Researcher: How does a small protein grip a site that mixes strand backbone, which needs hydrogen-bond partners, with greasy side chains and scattered charges? That is the problem posed by calmodulin-lysine N-methyltransferase from Aphanomyces.

The target sequence, possibly a single domain, is: MVASILGAKHVVITEQPELVPLLRTNIRRNFPDGGVTATALSWGVAATNAFCDSFGAFDVVLSCDCIYQPLYGESWRALAVTMDVLCKRNPACVVLVSVERRHEDGIDAFLAYLPEATSLHATLYRTIPKIKKSLGDEGVGLELYRITLIQQ

The starting 90-residue minibinder is: MTLILLKFKKKKNKKDKKKEKKELEEKIEKQMIQLNQMIDVVSDENIGDISQIGIHLQVIILIMDLNDISDKLYKQMDELYDFFEELANR

Folding the sequences together gives this model.
């Protein structure tokens, strides 16, 4: 993934451990001046707490297209509790999530899981619909969610 | 399954925020031009690049939403996203 991170003082990009060497190579190529760190994070409460002990707290978390049950299973359960830990470490933290709506994507299950398993609240704040000429896919498009700690 | 985690400096006065916003808008505009060029040259031979372009567009949109970006840039992004979607839905 090659993405330019704009406006931040410090950026940490996480992946599964086996993908971190490739991610670091891409970061060195694209951000030679520093300010971007790649590290491993397996989602879950214990791993995320250890991660925060090492890196501190964050103001914003971005998650793009990380919820798709046919490919990633129910990993959104672990993602939800990961977000919960991050937000509890900094109650002002905002998580922004971009998802593409697809058949059996698991997004509604993730949204229902948040109040069951976490102290987080998700708000749909923007929808980017499919272009008009693709008429057979009504409801297929991007949804953007803001996720924050309920007790702010 | 990538998370991008950001730390910002302490809040600055209004003047500094305005300067930083202008600089950010220039960077966003440059990246949108680059992405437009990448979309222009996508063919059946390099169609695999589409998913990376889509993720990059999503990241830029989320960053724009954090930073009170001008309506002009949002309009440009809407057009760029529509252009991307035409290719992605072929």
């Amino acid at each position: 993934m090659v993405a330019s991170i704009l406006g931040a003082k410090h950026v940490v990009i996480t992946e599964q451990p086996e993908l971190v060497p490739l991610l670091r190579t891409n970061i060195r190529r694209n951000f030679p001046d520093g300010g971007v760190t790649a590290t491993a994070l397996s989602w879950g409460v214990a791993a995320t707490n250890a991660f925060c002990d090492s890196f501190g707290a964050f103001d914003v978390v971005l998650s793009c297209d990380c919820i798709y049950q046919p490919l990633y299973g129910e990993s959104w359960r672990a993602l939800a509790v990961t977000m919960d830990v991050l937000c509890k470490r900094n109650p002002a933290c905002v998580v922004l999530v971009s998802v593409e709506r697809r058949h059996e994507d698991g997004i509604d299950a993730f949204l229902a899981y948040l109040p069951e398993a976490t102290s987080l609240h998700a708000t749909l704040y923007r929808t980017i619909p499919k272009i008009k000429k693709s008429l057979g896919d009504e409801g297929v498009g991007l949804e953007l969610y803001r996720i924050t700690l309920i007790q702010q | 399954m990538t998370l991008i985690l950001l730390k910002f400096k302490k809040k600055k006065n209004k003047k500094d925020k305005k300067k930083e916003k202008k600089e950010l808008e220039e960077k966003i505009e440059k990246q949108m031009i680059q992405l437009n060029q990448m979309i222009d040259v996508v063919s059946d031979e390099n169609i695999g690049d589409i998913s990376q372009i889509g993720i990059h567009l999503q990241v830029i949109i989320l960053i724009m939403d954090l930073n009170d970006i001008s309506d002009k840039l949002y309009k440009q992004m809407d057009e760029l996203y529509d252009f991307f979607e035409e290719l992605a839905n072929r």

Modeller: Every structure and binding effect here is a prediction, not a measurement. Initially, binder residues 3 to 7 form a strand that pairs with the target's backbone on both sides, near target Val12 and Val60. The binder's first helix rests against target Leu6, its second against Leu96 and Ser98, and its third against Ile128 and Ile131. Each trial modifies the incumbent, the best design so far.

Researcher: Assess whether L6M+F8L damages predicted binding.

Modeller: It doesn't; predicted binding improves, and this becomes the incumbent. Binder Met6 keeps leucine's backbone bonds and its contacts with target Ala8, Val60 and Leu62, but loses Val11. In the adjoining loop, binder Leu8 trades target Gly7 and Ala8 for Asp59 while staying against Val60. A flexible chain beside a smaller one may fit better, though neither replacement is tested alone.

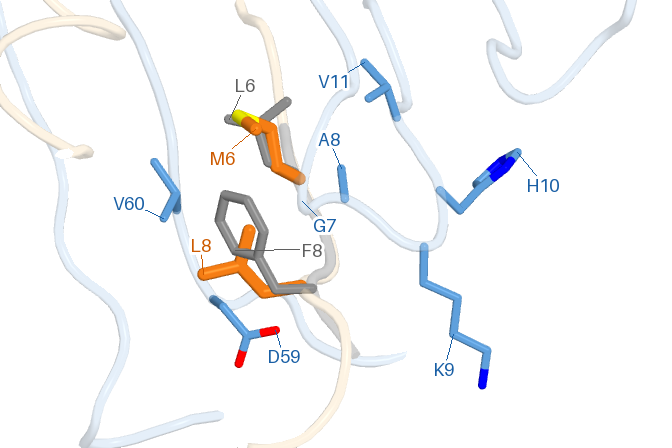
L6M+F8L near target Ala8, Asp59 and Val60, with old side chains gray, new ones orange and target residues blue. The close-ups each come from a single predicted structure, whose polar contacts are dashed; some don't hold up in repeat predictions, and the text doesn't count them.

Researcher: Briefly: M6F+L24Q+E85K and predicted binding?

Modeller: Greatly impaired, with no reliable pose to inspect. A rigid ring could crowd binder Met6's space, glutamine makes binder Leu24's contact with target Leu6 polar, and lysine puts a positive charge near target Lys130. Any might be responsible.

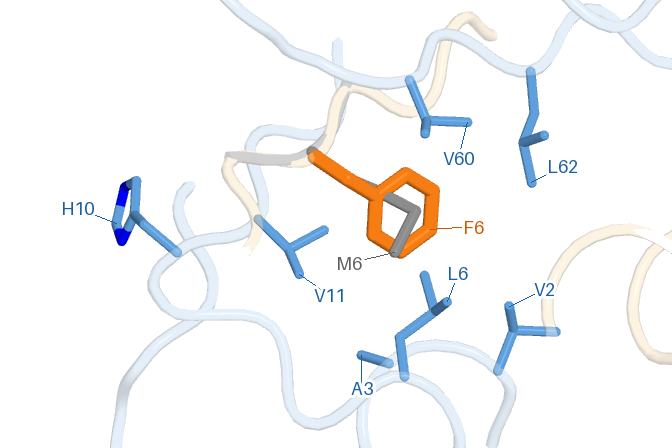
M6F near target Val11, Val60 and Leu62.

Researcher: How does K7S+L24V+E85W compare with the incumbent in predicted affinity?

Modeller: It falls far short. Binder Ser7 preserves the strand pairing but loses lysine's contact with target Phe58, and its bond to the target backbone moves from Phe55 to Ala57. Binder Val24 meets target Ile5 instead of Leu6, while Trp85 loses glutamate's bond to target Ile131. Strand pairing alone appears insufficient.

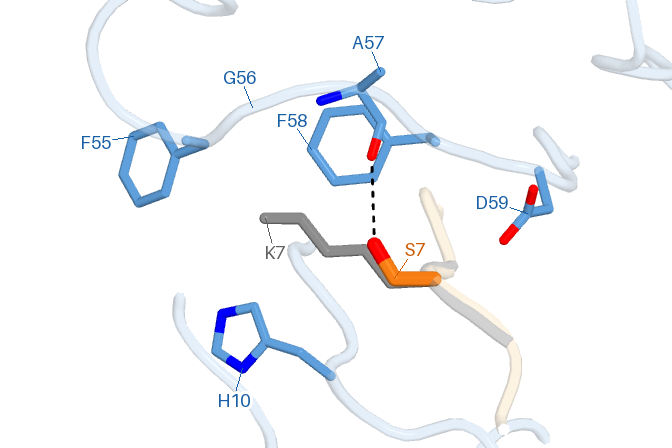
K7S near target Phe55, Ala57 and Phe58.

Researcher: True or false: K27A+G54H is predicted to bind less tightly than the incumbent.

Modeller: True, by a wide margin. Neither original residue has a steady target contact. Binder Ala27 now touches target Ile5 and His54 grazes target Glu100, while binder Tyr81 leaves target Ile128 and bonds to Glu100. These contacts don't readily explain so large a drop.

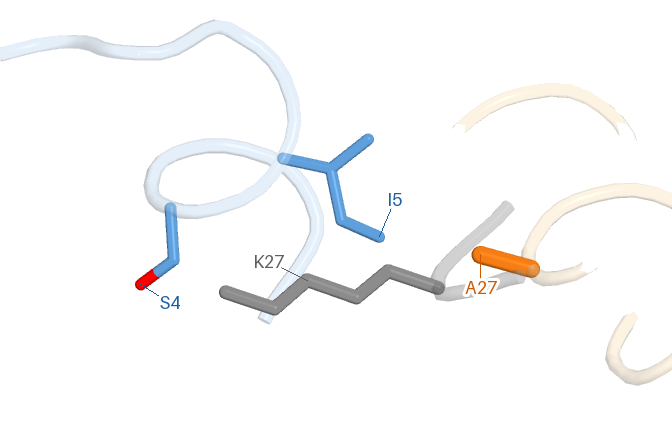
K27A near target Ser4 and Ile5.

Researcher: Assess whether I4A+E23Y+L66I harms predicted binding.

Modeller: It does, severely. Binder Ala4 still pairs with target Leu62, and Tyr23 finds no steady partner. Binder Ile66 loses leucine's contacts with target Val60 and Leu96, perhaps because its branching sits closer to the backbone. The pose shifts, separating binder Gln58 from target Cys64 and Ser98.

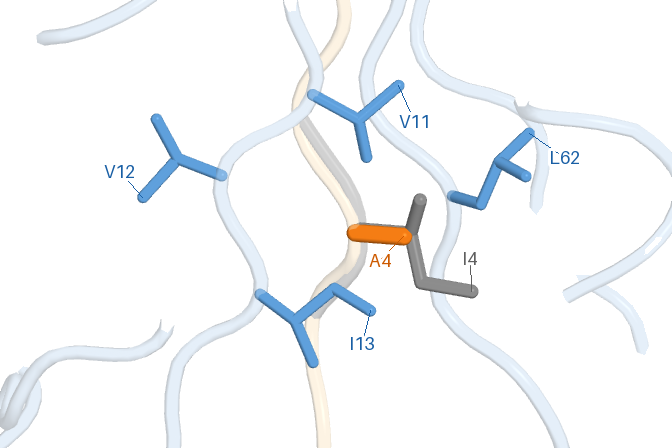
I4A near target Val11, Ile13 and Leu62.

Researcher: Briefly: I4F+L5I+Q31L and predicted binding?

Modeller: Much weaker. Binder Phe4 adds target Ile13, but Ile5 loses leucine's side-chain contacts with target Val12 and Leu86. Binder Leu31 swaps a bond to the backbone of target Val2 for greasy contacts, and binder Leu24 leaves target Leu6. Shape may matter more than added hydrophobicity.

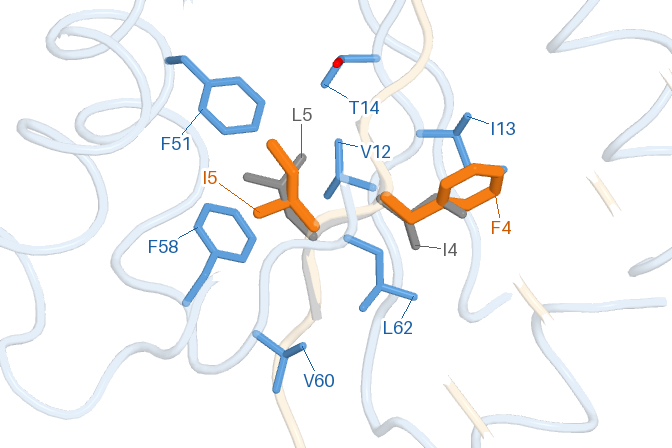
L5I and I4F near target Val12, Ile13, Phe51 and Phe58.

Researcher: Where does I4D+M6A+H56F stand against the incumbent in predicted affinity?

Modeller: Far below, and no trustworthy pose emerges. Binder Ile4 and Met6 both lie against target Leu62, so charging one and truncating the other plausibly undermines the strand's greasy face. Binder His56 only brushes target Val2 in the incumbent, and the ring replacing it has an unknown effect.

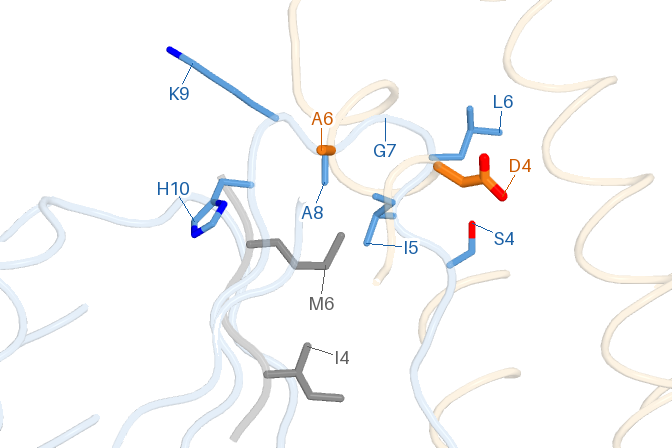
M6A and I4D laid onto the earlier pose, near target Leu6, Ala8 and His10.

Researcher: True or false: M6A+E23R+Y74F has lower predicted affinity than the incumbent.

Modeller: True, much lower. Binder Ala6 keeps the backbone bonds but loses methionine's contacts with target Ala8, Val60 and Leu62, probably leaving a gap. Binder Arg23 has no steady partner, and Phe74 settles against target Arg126. Both trials containing M6A fare badly, although it always has company.

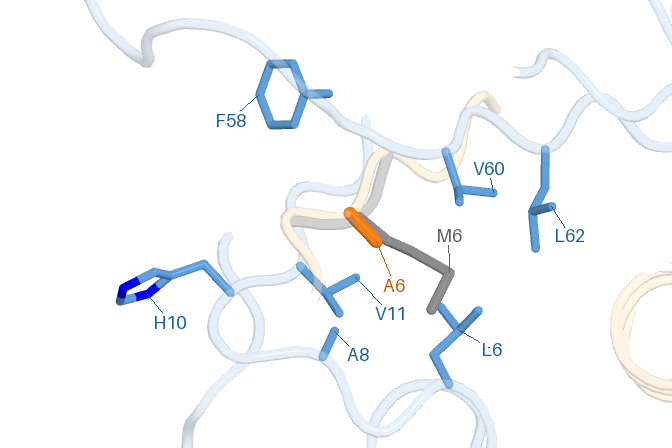
M6A near target Ala8, Val60 and Leu62.

Researcher: Assess whether E23K+Q58M+D65Y weakens predicted binding.

Modeller: It does, greatly, leaving no dependable pose. In the incumbent's second helix, Gln58 hydrogen-bonds to target Ser98, while Asp65 bonds to target Tyr125 and forms a salt bridge with Arg126. Methionine cannot reproduce the amide's bonding, and tyrosine lacks the charge. Those losses seem likelier causes than reversing the charge of binder Glu23, which hardly meets the target.

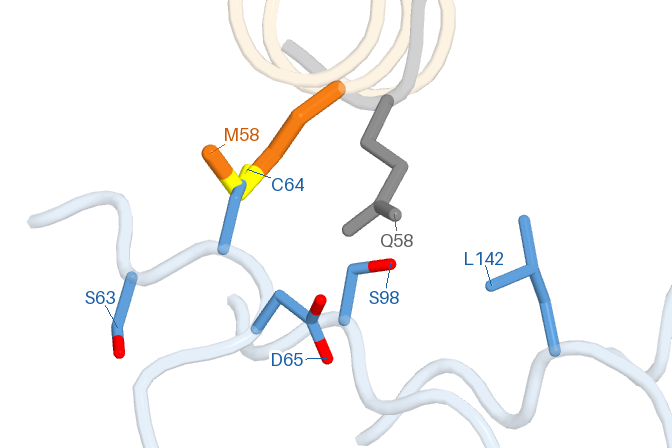
Q58M laid onto the earlier pose, near target Cys64, Ser98 and Leu142.

Researcher: Briefly: K27A+Y81F and predicted binding?

Modeller: Impaired. Without its hydroxyl, the ring at binder position 81 keeps target Ile128 but exchanges Leu142 for Arg126 and Leu144. Binder Ala27 just brushes target Leu6. The pose moves, and binder Gln58 loses its bond to target Ser98. K27A also appears in an earlier weaker variant, so the hydroxyl cannot take sole blame.

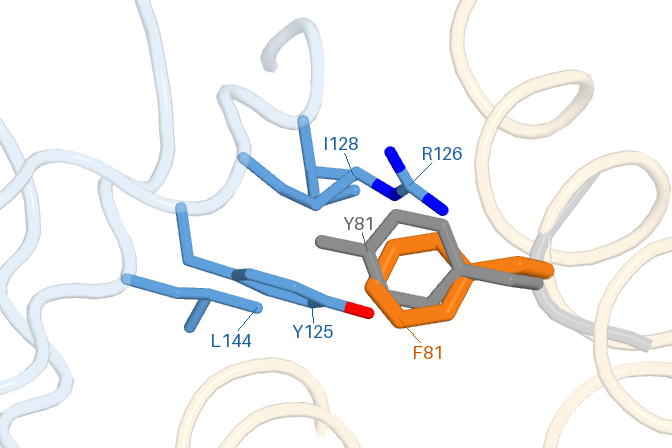
Y81F near target Arg126, Ile128 and Leu144, with the old binder laid onto the new pose.

Researcher: How does T2S+D65T compare with the incumbent in modelled affinity?

Modeller: It trails badly. Binder Ser2 still touches target Glu15 but loses threonine's hydrogen bond. Binder Thr65 keeps the bond to target Tyr125, yet, being neutral, cannot form the salt bridge with Arg126. Binder Leu3 also leaves target Trp43. Similar-looking polar groups seem not to be interchangeable here.

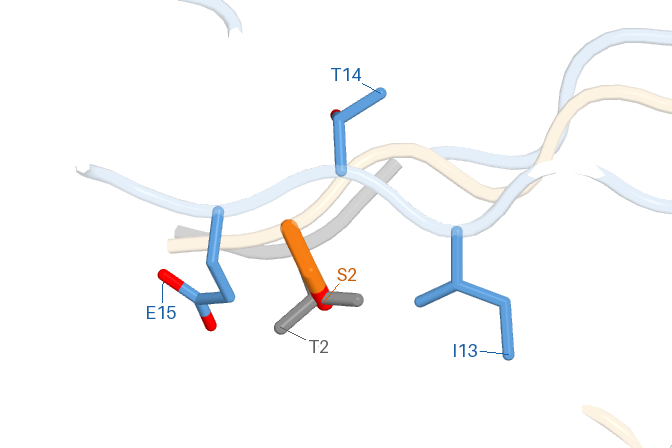
T2S near target Thr14 and Glu15.

Researcher: True or false: M1W+E85M is predicted to bind less tightly than the incumbent.

Modeller: True, it is weaker. At the binder's tip, Trp1 retains target Trp43 and Tyr72 and adds Gln16 and Ser75. Binder Met85, however, leaves target Lys130 and Ile131 for Glu100, giving up a hydrogen bond to the target backbone. That may outweigh the bigger ring's extra reach.

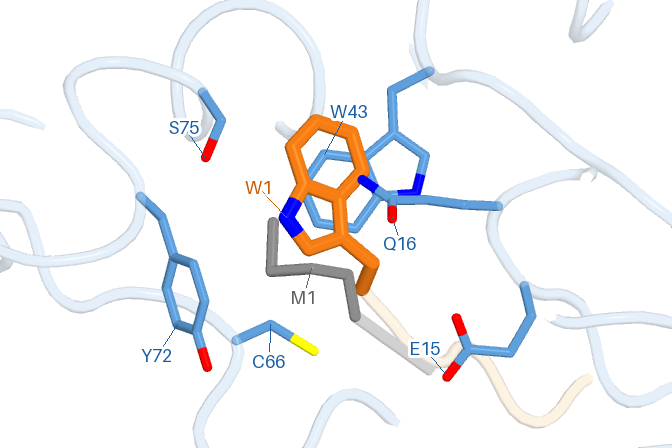
M1W near target Gln16, Trp43, Tyr72 and Ser75.

Researcher: Assess whether L3I+L5F damages predicted binding.

Modeller: It doesn't; predicted binding is about the same, and the incumbent stays. Binder Ile3 trades target Leu79 for Cys66. Binder Phe5 keeps leucine's neighbours, including target Phe51, Phe58 and Leu86, and adds Thr14. Both retain their strand pairing, so this hydrophobic pocket appears to accept a ring, at least alongside Ile3.

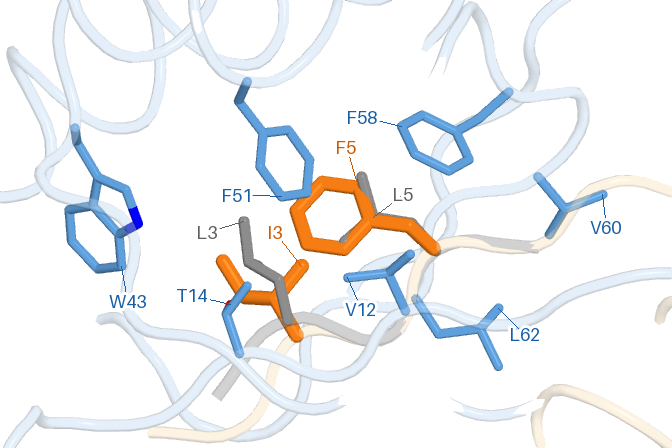
L5F and L3I near target Thr14, Trp43, Phe51 and Phe58.

Researcher: Briefly: L5F+Y81G+E85L and predicted binding?

Modeller: Sharply reduced, with no credible pose. Since binder Phe5 is tolerated in the previous trial, suspicion falls on the third helix. Glycine removes the ring covering target Ile128 and Leu142 and tends to destabilize helices, while leucine's side chain cannot hydrogen-bond to target Ile131.

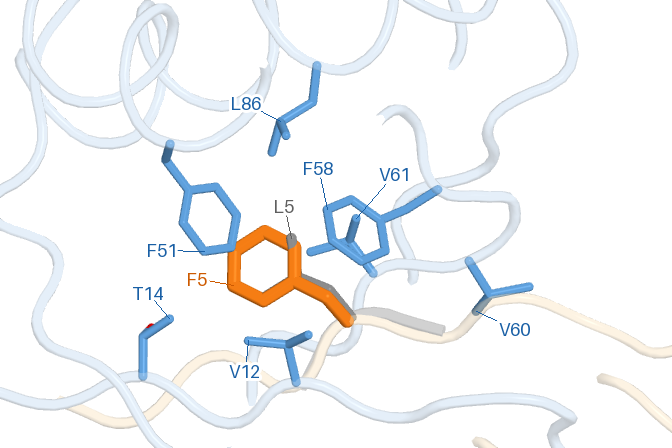
L5F near target Phe51, Phe58 and Leu86.

Researcher: How does E20Q+L24Y+L62I measure up to the incumbent in predicted affinity?

Modeller: It falls well short, and its placement is uncertain. Binder Glu20 has no steady contact to lose, but Leu24 meets target Leu6, and binder Leu62 nestles among target Leu62, Leu96, Ser98 and Leu144. A larger ring or altered branching could disturb either fit.

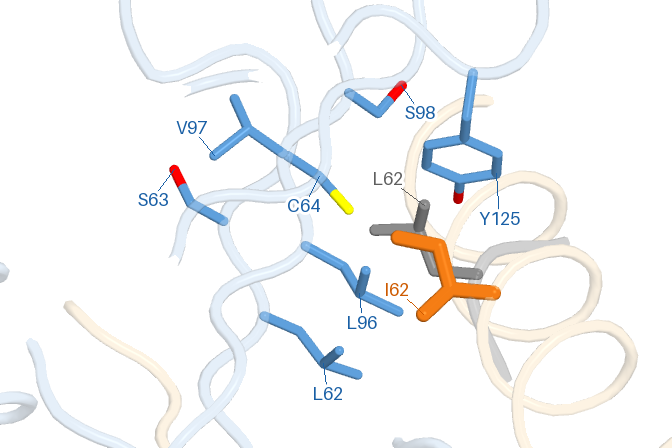
L62I laid onto the earlier pose, near target Leu62, Leu96 and Ser98.

Researcher: True or false: E23D+L24D has lower predicted affinity than the incumbent.

Modeller: True, far lower. Binder Asp23 loses only a marginal contact, whereas Asp24 scarcely reaches target Leu6, against which leucine sits. A short, charged side chain is a poor partner for a greasy one. All replacements of binder Leu24 occur in much weaker variants, suggesting that its size and hydrophobicity both matter.

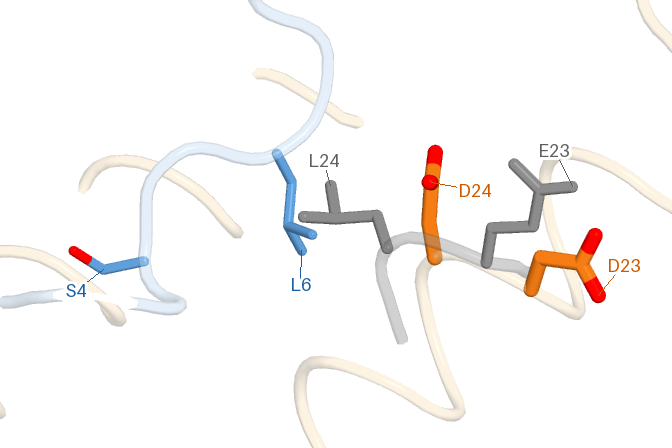
L24D and E23D near target Ser4 and Leu6.

Researcher: Assess whether N67Y+E85Q+A88R harms predicted binding.

Modeller: It doesn't; predicted binding improves, making this the incumbent. Binder loop residue Tyr67 bonds to the backbone of target Leu6, and Arg88 forms a salt bridge with target Glu100, where neither predecessor has a steady contact. Binder Gln85 keeps glutamate's contacts and adds a bond to the backbone of target Pro129, plausibly because an amide can donate as well as accept. The credit cannot be divided among them.

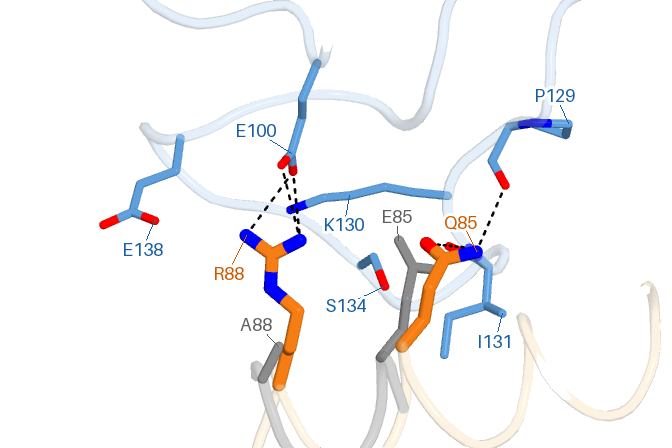
E85Q and A88R near target Glu100, Pro129, Lys130 and Ile131.

Researcher: Which design is best overall?

Modeller: The one carrying L6M+F8L+N67Y+E85Q+A88R. It is predicted to bind far better than the start, with a confidently modelled interface.

Its sequence is: MTLILMKLKKKKNKKDKKKEKKELEEKIEKQMIQLNQMIDVVSDENIGDISQIGIHLQVIILIMDLYDISDKLYKQMDELYDFFQELRNR

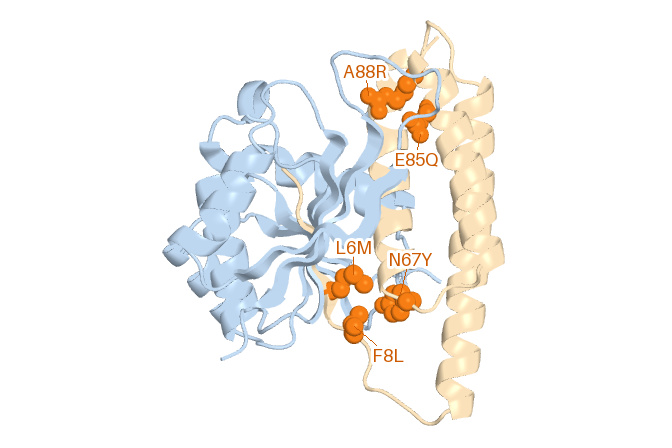
The whole final complex, with the target pale blue, the binder pale orange and side chains that differ from the start as orange spheres.

Researcher: What does this target want from a binder?

Modeller: The predictions favor a strand paired on both sides, with substantial hydrophobic side chains at binder positions 3 to 6 and Leu8 just beyond. Methionine suits position 6, and position 5 accepts leucine or, alongside Ile3, phenylalanine. In the helices, they favor binder leucines at 24, 62 and 66, and Tyr81 against target Ile128.

Around that core, they favor matched polar partners: binder Thr2 with target Glu15, Gln58 with Ser98, Asp65 with Arg126, and Arg88 with Glu100, plus binder Tyr67 and Gln85 bonding to target backbone. They disfavor truncating or charging the greasy positions, swapping their leucines for isoleucine at 5, 62 or 66, and trading hydrogen bonds for bulk. Because every trial combines replacements, each single-position preference remains an inference.